# Side-chain changes in a minibinder against release factor glutamine methyltransferase

The target was release factor glutamine methyltransferase from Pseudomonadota.

Target sequence: MDDQRFDLIVANPPYIAANDPHLDEGDVRFEPRSALVGGADGLQCIRHIVAHACGHLKPGGWLLFEHGYDQADICGELLHAAGYIDILSRPDLAGIPRVAGGRSCT

Starting binder: LSAEEQMSPALRRMAKRAVRKILGDEYRRMEVLRYIPLPNGVSLIFARVAGFLVKLRIDEEDNSFEIKVRRQ

Co-folded model of the target and the binder:
Amino acid sequence: MDDQRFDLIVANPPYIAANDPHLDEGDVRFEPRSALVGGADGLQCIRHIVAHACGHLKPGGWLLFEHGYDQADICGELLHAAGYIDILSRPDLAGIPRVAGGRSCT
Amino acid sequence: LSAEEQMSPALRRMAKRAVRKILGDEYRRMEVLRYIPLPNGVSLIFARVAGFLVKLRIDEEDNSFEIKVRRQ
Repeated sequence: MDDQRFDLIVANPPYIAANDPHLDEGDVRFEPRSALVGGADGLQCIRHIVAHACGHLKPGGWLLFEHGYDQADICGELLHAAGYIDILSRPDLAGIPRVAGGRSCT
Repeated sequence: LSAEEQMSPALRRMAKRAVRKILGDEYRRMEVLRYIPLPNGVSLIFARVAGFLVKLRIDEEDNSFEIKVRRQ
């Protein structure tokens, strides 16, 4: 199973920027947050997923992932730069883009 | 204990909800084949759901997950 390729990968990664004021609220103050935060710009885990998912997708397989409210354009750029095709963006119920994805060309 | 019985109730709920989002009502047919707890509150779960093989990676600390699906 570890070397298998898949038809679909769906991820909900950490995407909160390290300086996001929400990191100071309630219970999050007591969690080991620095390794789980998505880096300075909130994209560290997303960049990793986009760069490495192709090796785990069948040709024509899909990557979909959730991202932050302000990350739709940059996530599309990351997917395009990594060689995905049929790149998409989908909103949540409030109309805010929250899901990005693409199809593996390989 | 079976793989599913080794999972906490909270983890089982997270896994079923993630599968439901992707495969709809087929989540009721989920058979957990393997459960591997990892450091820092991360879990790997291997399951069969109808005609699909599913690999889940769930982080309980931040509620993130990754699901990989293929037809068997």

Every structure and every effect on binding described here was computed, not measured.

Design 1. R70F replaced Arg70, on the binder's fourth strand, which hydrogen-bonded to target Gln4 and rested against both Gln4 and Phe6. Predicted binding was weaker than for the starting binder, which remained the baseline. The variant could not be placed reliably, but phenylalanine's inability to form that hydrogen bond was a plausible cause.

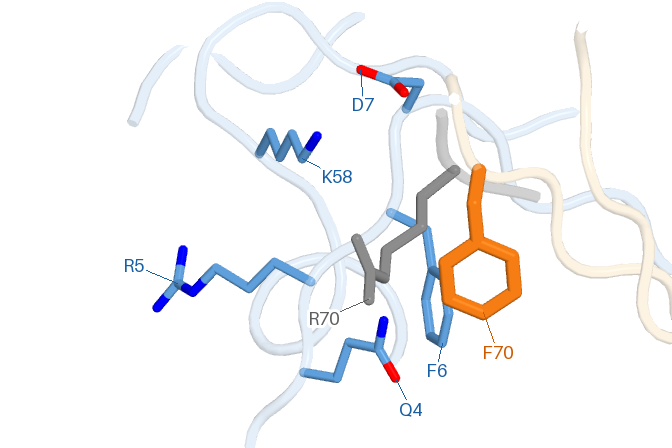
R70F beside target Gln4 and Phe6, with the old side chain gray, the new one orange and target residues blue. These views use one predicted model apiece and draw its polar contacts as dashes; the text follows the consensus of the predictions, so the two can differ.

Design 2. K68M+V69K altered the same strand, where Lys68 lay against target Phe6 and Ile9, and Val69 formed backbone hydrogen bonds with target Asp7 and Leu8. The calculation disfavored the pair. No dependable complex emerged. Losing valine, a good strand former, may have loosened the backbone pairing, although the two effects could not be separated.

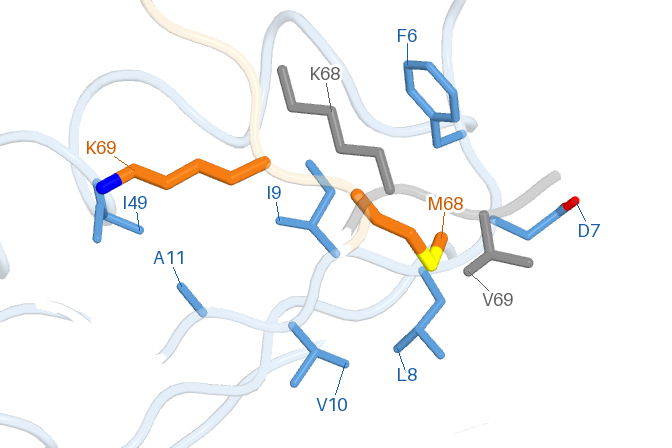
K68M+V69K laid onto the baseline pose, near target Phe6, Asp7, Leu8 and Ile9.

Design 3. R70I put a branched hydrocarbon where arginine had met target Gln4 and Phe6. This was a poorer predicted binder. Its placement was uncertain, but isoleucine suits strands well, so the trouble probably lay in lost reach or hydrogen bonding.

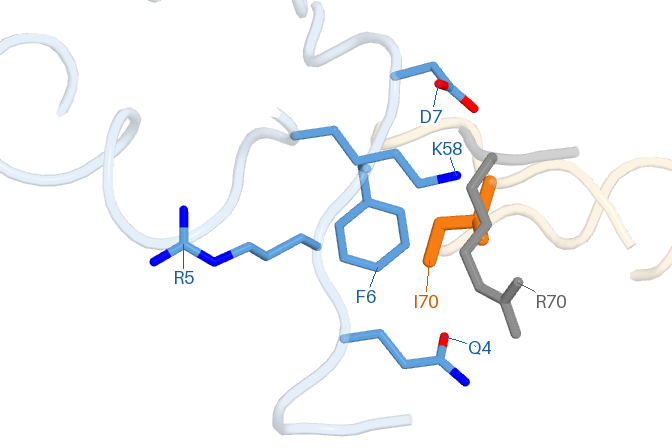
R70I overlaid on the baseline pose, with target Gln4 and Phe6.

Design 4. E5D shortened a binder loop residue that had no consistent contact with the target. Predicted binding was essentially unchanged, and the change was not kept. Asp5 also made no steady contact and preserved the charge, which likely explained the result.

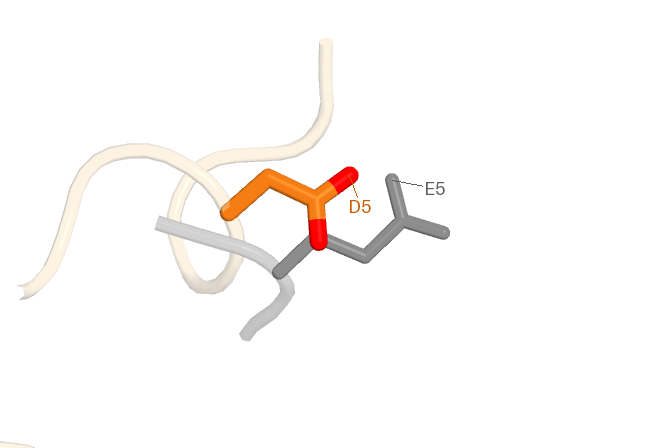
E5D, with no target residue near enough to draw.

Design 5. K68E reversed the charge of the binder side chain lying on target Phe6 and Ile9. The predicted effect was negative. The model gave no trustworthy contacts, but glutamate, with less hydrocarbon than lysine, would probably cover this nonpolar patch less well.

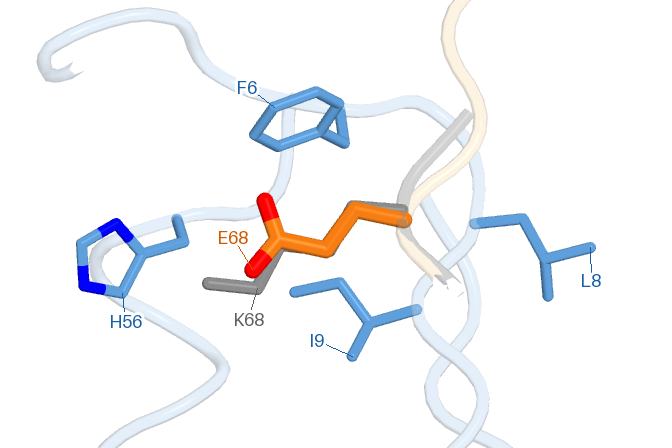
K68E beside target Phe6, Leu8, Ile9 and His56.

Design 6. E61I swapped an acid for a hydrophobic residue at a binder loop position without lasting target contact. It was predicted to be tolerated, with no gain, so the baseline stood. Ile61 found no steady partner either, and added hydrophobicity presumably offered little without a surface to cover.

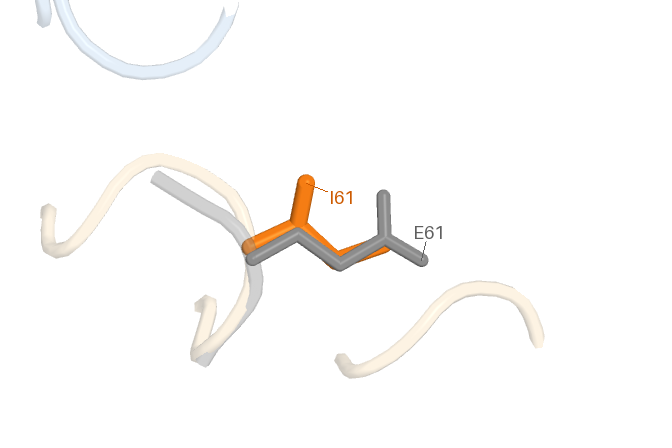
E61I, with the old binder laid onto the new pose and no target residue close enough to show.

Design 7. I67F enlarged a fourth-strand residue whose backbone hydrogen-bonded to that of target Val10. The change was predicted to be damaging, and it left the binding arrangement unresolved. A side chain can matter even when the contact runs through the backbone, and here the ring may have disturbed the packing that positioned the strand.

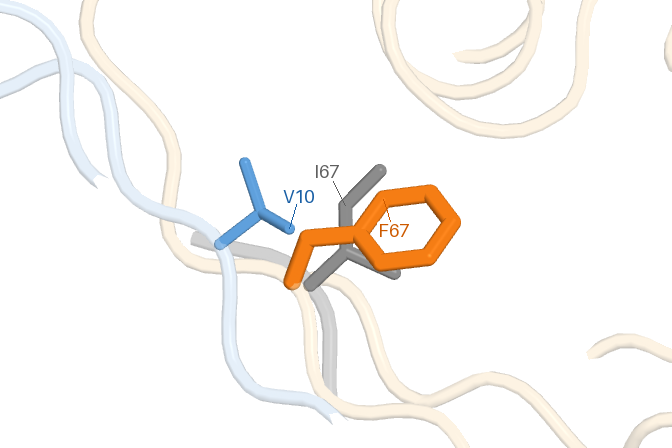
I67F next to target Val10.

Design 8. V69L+R70L changed both the valine paired with target Asp7 and Leu8 and the arginine touching target Gln4 and Phe6. Predicted binding weakened. No reliable contacts could be read. Losing arginine could have been enough, given the single changes at binder position 70, so the effect of V69L remained unknown.

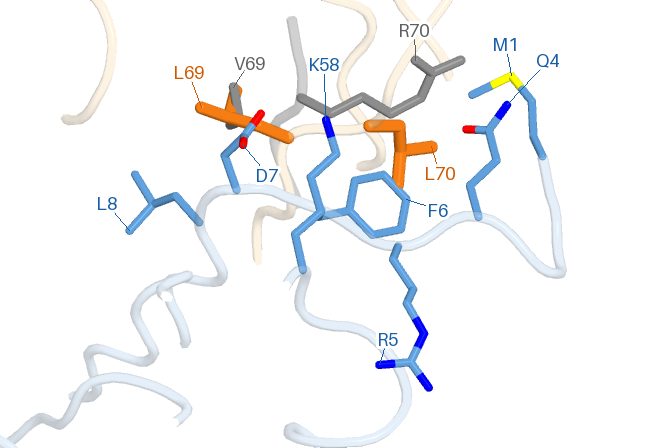
V69L+R70L superimposed on the baseline pose, near target Gln4, Phe6, Asp7 and Leu8.

Design 9. I67L+R70L placed leucines at the binder's backbone link to target Val10 and at its contact with target Gln4 and Phe6. This combination was disfavored by the calculation, which found no convincing placement. The missing arginine was again a suspect, though moving the side-chain branch at position 67 may have contributed.

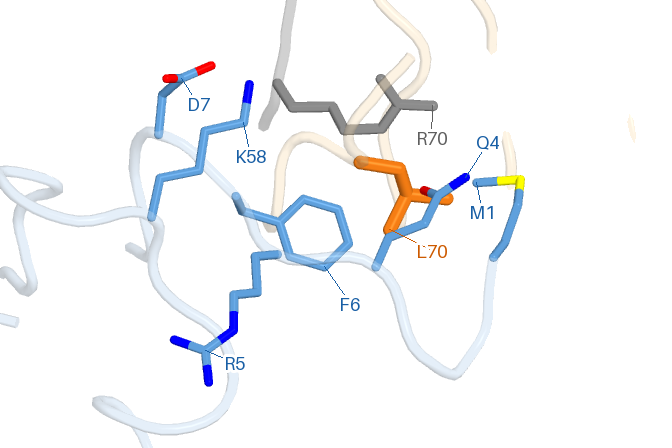
R70L laid onto the baseline pose, beside target Gln4 and Phe6.

Design 10. R70Y offered target Gln4 and Phe6 a hydroxyl-bearing ring in place of arginine. The result was a poorer predicted binder with an uncertain pose. A polar tip alone apparently could not substitute for arginine's flexibility, charge or hydrogen-bond geometry.

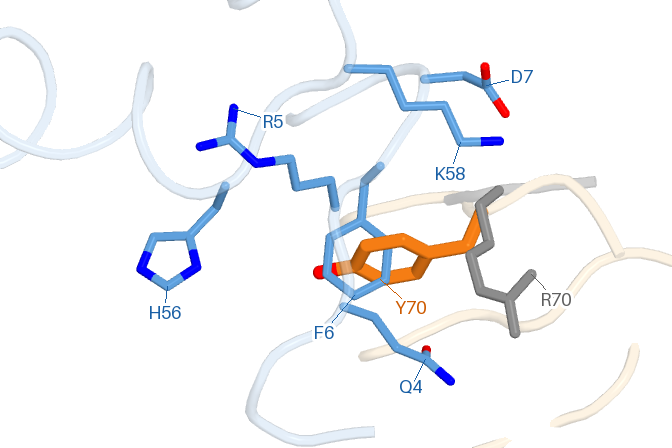
R70Y overlaid on the baseline pose, near target Gln4, Phe6 and His56.

Design 11. D62Y+I67Y replaced binder Asp62, a loop residue grazing target Pro14, and Ile67, the backbone partner of target Val10. Together they had a negative predicted effect. The complex was too uncertain to interpret. Crowding at position 67 would agree with I67F, but neither tyrosine was tested alone.

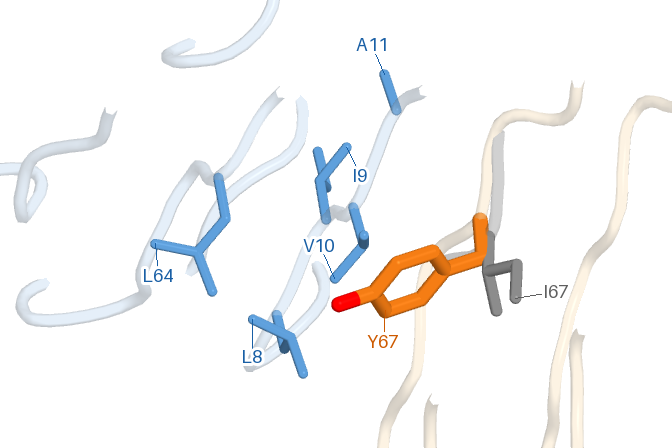
I67Y superimposed on the baseline pose, with target Leu8, Val10 and Leu64.

Design 12. E61R+E66T removed two binder acids: Glu61, which had no stable target contact, and fourth-strand Glu66, which leaned on target Ile9 and Ala11. The predicted effect was neutral, and neither change was retained. Arg61 gained no steady partner, while Thr66 only brushed target Ile9, Val10 and Ala11. Threonine perhaps suited the strand while burying little surface.

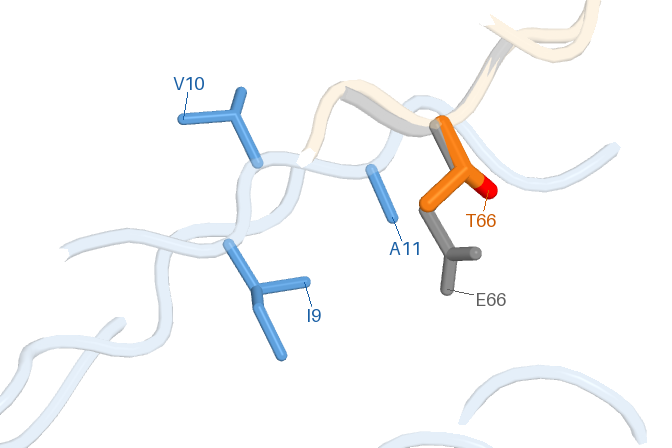
E66T beside target Ile9, Val10 and Ala11.

Design 13. N63E added a charge early in the binder's fourth strand, where Asn63 made glancing contact with target Asn12. Predicted binding stayed about the same, and the starting binder remained the baseline. Glu63 touched Asn12 just as lightly, suggesting that this side chain contributed little.

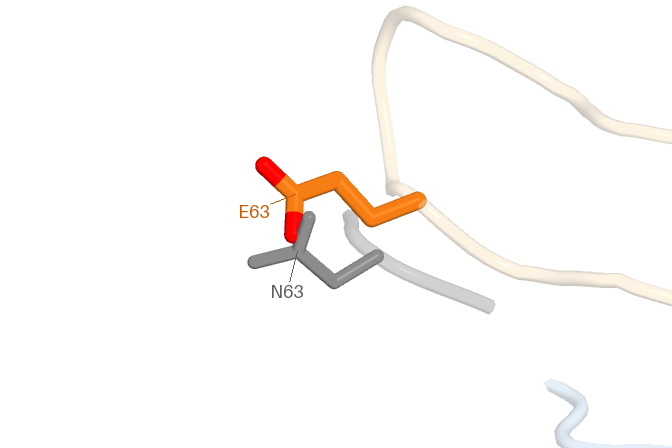
N63E, with no target residue within drawing distance.

Design 14. K68Y put an aromatic ring where the binder's lysine met target Phe6 and Ile9. Predicted binding was stronger, and this design became the baseline. Tyr68 kept both partners, while binder Glu66 eased away from target Ala11. A broad ring probably covered the nonpolar patch better than the charged chains of lysine or glutamate.

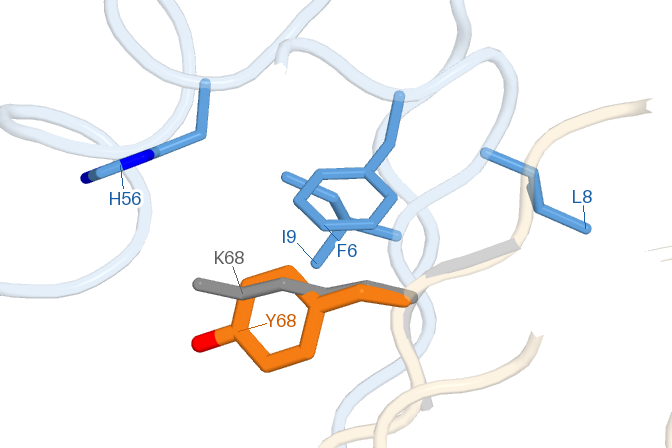
K68Y beside target Phe6, Leu8, Ile9 and His56.

Design 15. I22Q, made with Tyr68 in place, introduced an amide into the binder's first helix, where Ile22 sat against target Val10. It was predicted to be severely damaging and was dropped. No credible pose remained. Glutamine likely spoiled a hydrophobic contact beside the paired strands, where a buried amide could lack hydrogen-bond partners.

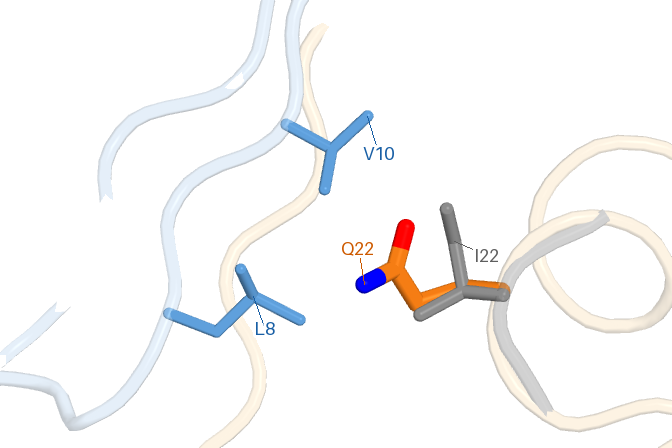
I22Q laid onto the baseline pose, near target Leu8 and Val10.

Design 16. E66I replaced binder Glu66, which by then only skimmed target Val10, Ala11 and Ile49. Predicted binding was far stronger, and the change joined K68Y in the baseline. Ile66 lightly touched the same residues plus target Ile9. The binder also shifted, and its Lys21 formed a salt bridge with the target's own Glu66. The faint local contacts hardly explained so large a gain, but a strand-favoring residue more hydrophobic than glutamate or threonine may have let the whole interface settle differently.

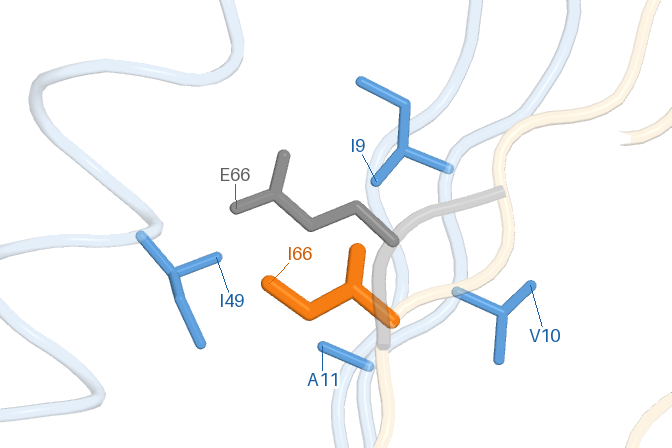
E66I with target Ile9, Val10, Ala11 and Ile49.

Design 17. K55L changed the binder's third strand, where Lys55 lay against target Phe6 in the new baseline. The calculation strongly disfavored it, so lysine stayed. The pose moved, and Leu55 contacted target Met1 instead. Lysine's length or charge may have helped hold the earlier arrangement, so a nearby aromatic residue was no guarantee that a more hydrophobic side chain would fit.

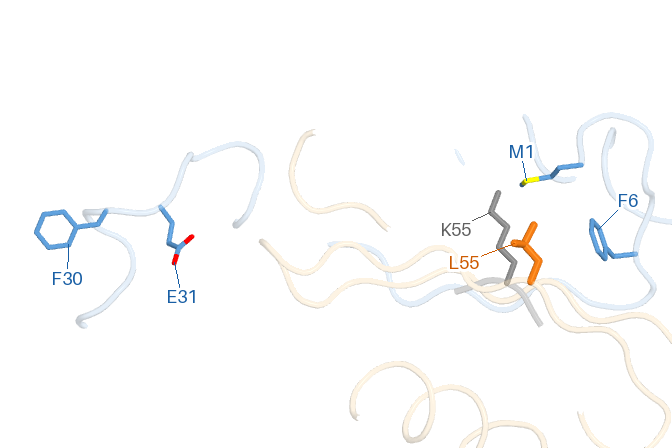
K55L near target Met1, Phe6, Phe30 and Glu31.

Design 18. D62T+F65W altered binder Asp62, now resting on target Pro14, and fourth-strand Phe65, which touched target Asn12 and hydrogen-bonded to it backbone to backbone. The pair was predicted to be advantageous and was kept. Thr62 contacted target Pro14, Ser34 and Ala35, while Trp65 preserved the backbone bond and spread across target Val10, Ala11 and Asn12. Elsewhere, binder Phe46, Ile66 and Arg70 gained packing against target Met1, Ile49 and Gln4, respectively. Wider coverage probably helped, though neither change could be credited alone.

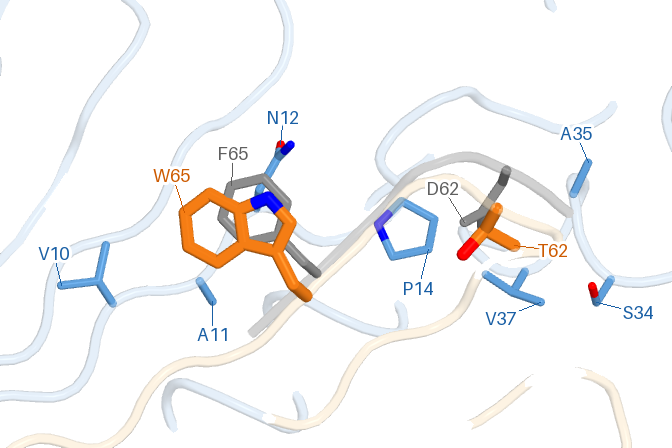
D62T+F65W with target Val10, Ala11, Asn12, Pro14, Ser34 and Ala35.

The best design overall carried D62T+F65W+E66I+K68Y and was a far better predicted binder than the start.

Final binder: LSAEEQMSPALRRMAKRAVRKILGDEYRRMEVLRYIPLPNGVSLIFARVAGFLVKLRIDEETNSWIIYVRRQ

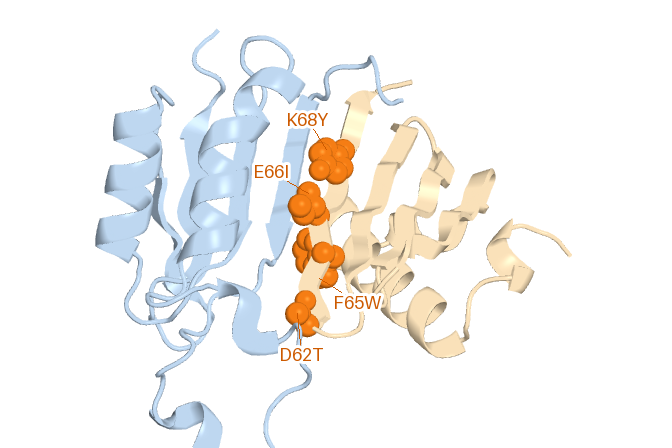
The whole final complex, with the target pale blue, the binder pale orange and side chains that differ from the start as orange spheres.

Against this target, the predictions favored a binder strand running alongside target Asp7 to Asn12, held by backbone hydrogen bonds from binder positions 65, 67, 69 and 71. The side chains between them did best as isoleucine at 66 against target Ala11 and Ile49, tyrosine at 68 over target Phe6 and Ile9, and arginine at 70 reaching target Gln4 and Phe6. A small polar threonine at binder position 62 and a large aromatic tryptophan at 65 were favored as a pair.

Beyond that strand, the calculation preferred hydrophobic Ile22 against target Val10 and long, charged Lys55 on the binder's third strand, and the best model included the salt bridge from binder Lys21 to target Glu66. Changes tried at binder positions 5, 61 and 63 made little predicted difference. The predictions argued against replacing Arg70, putting an aromatic ring at 67 or an acid at 68, and most strongly against glutamine at 22 or leucine at 55.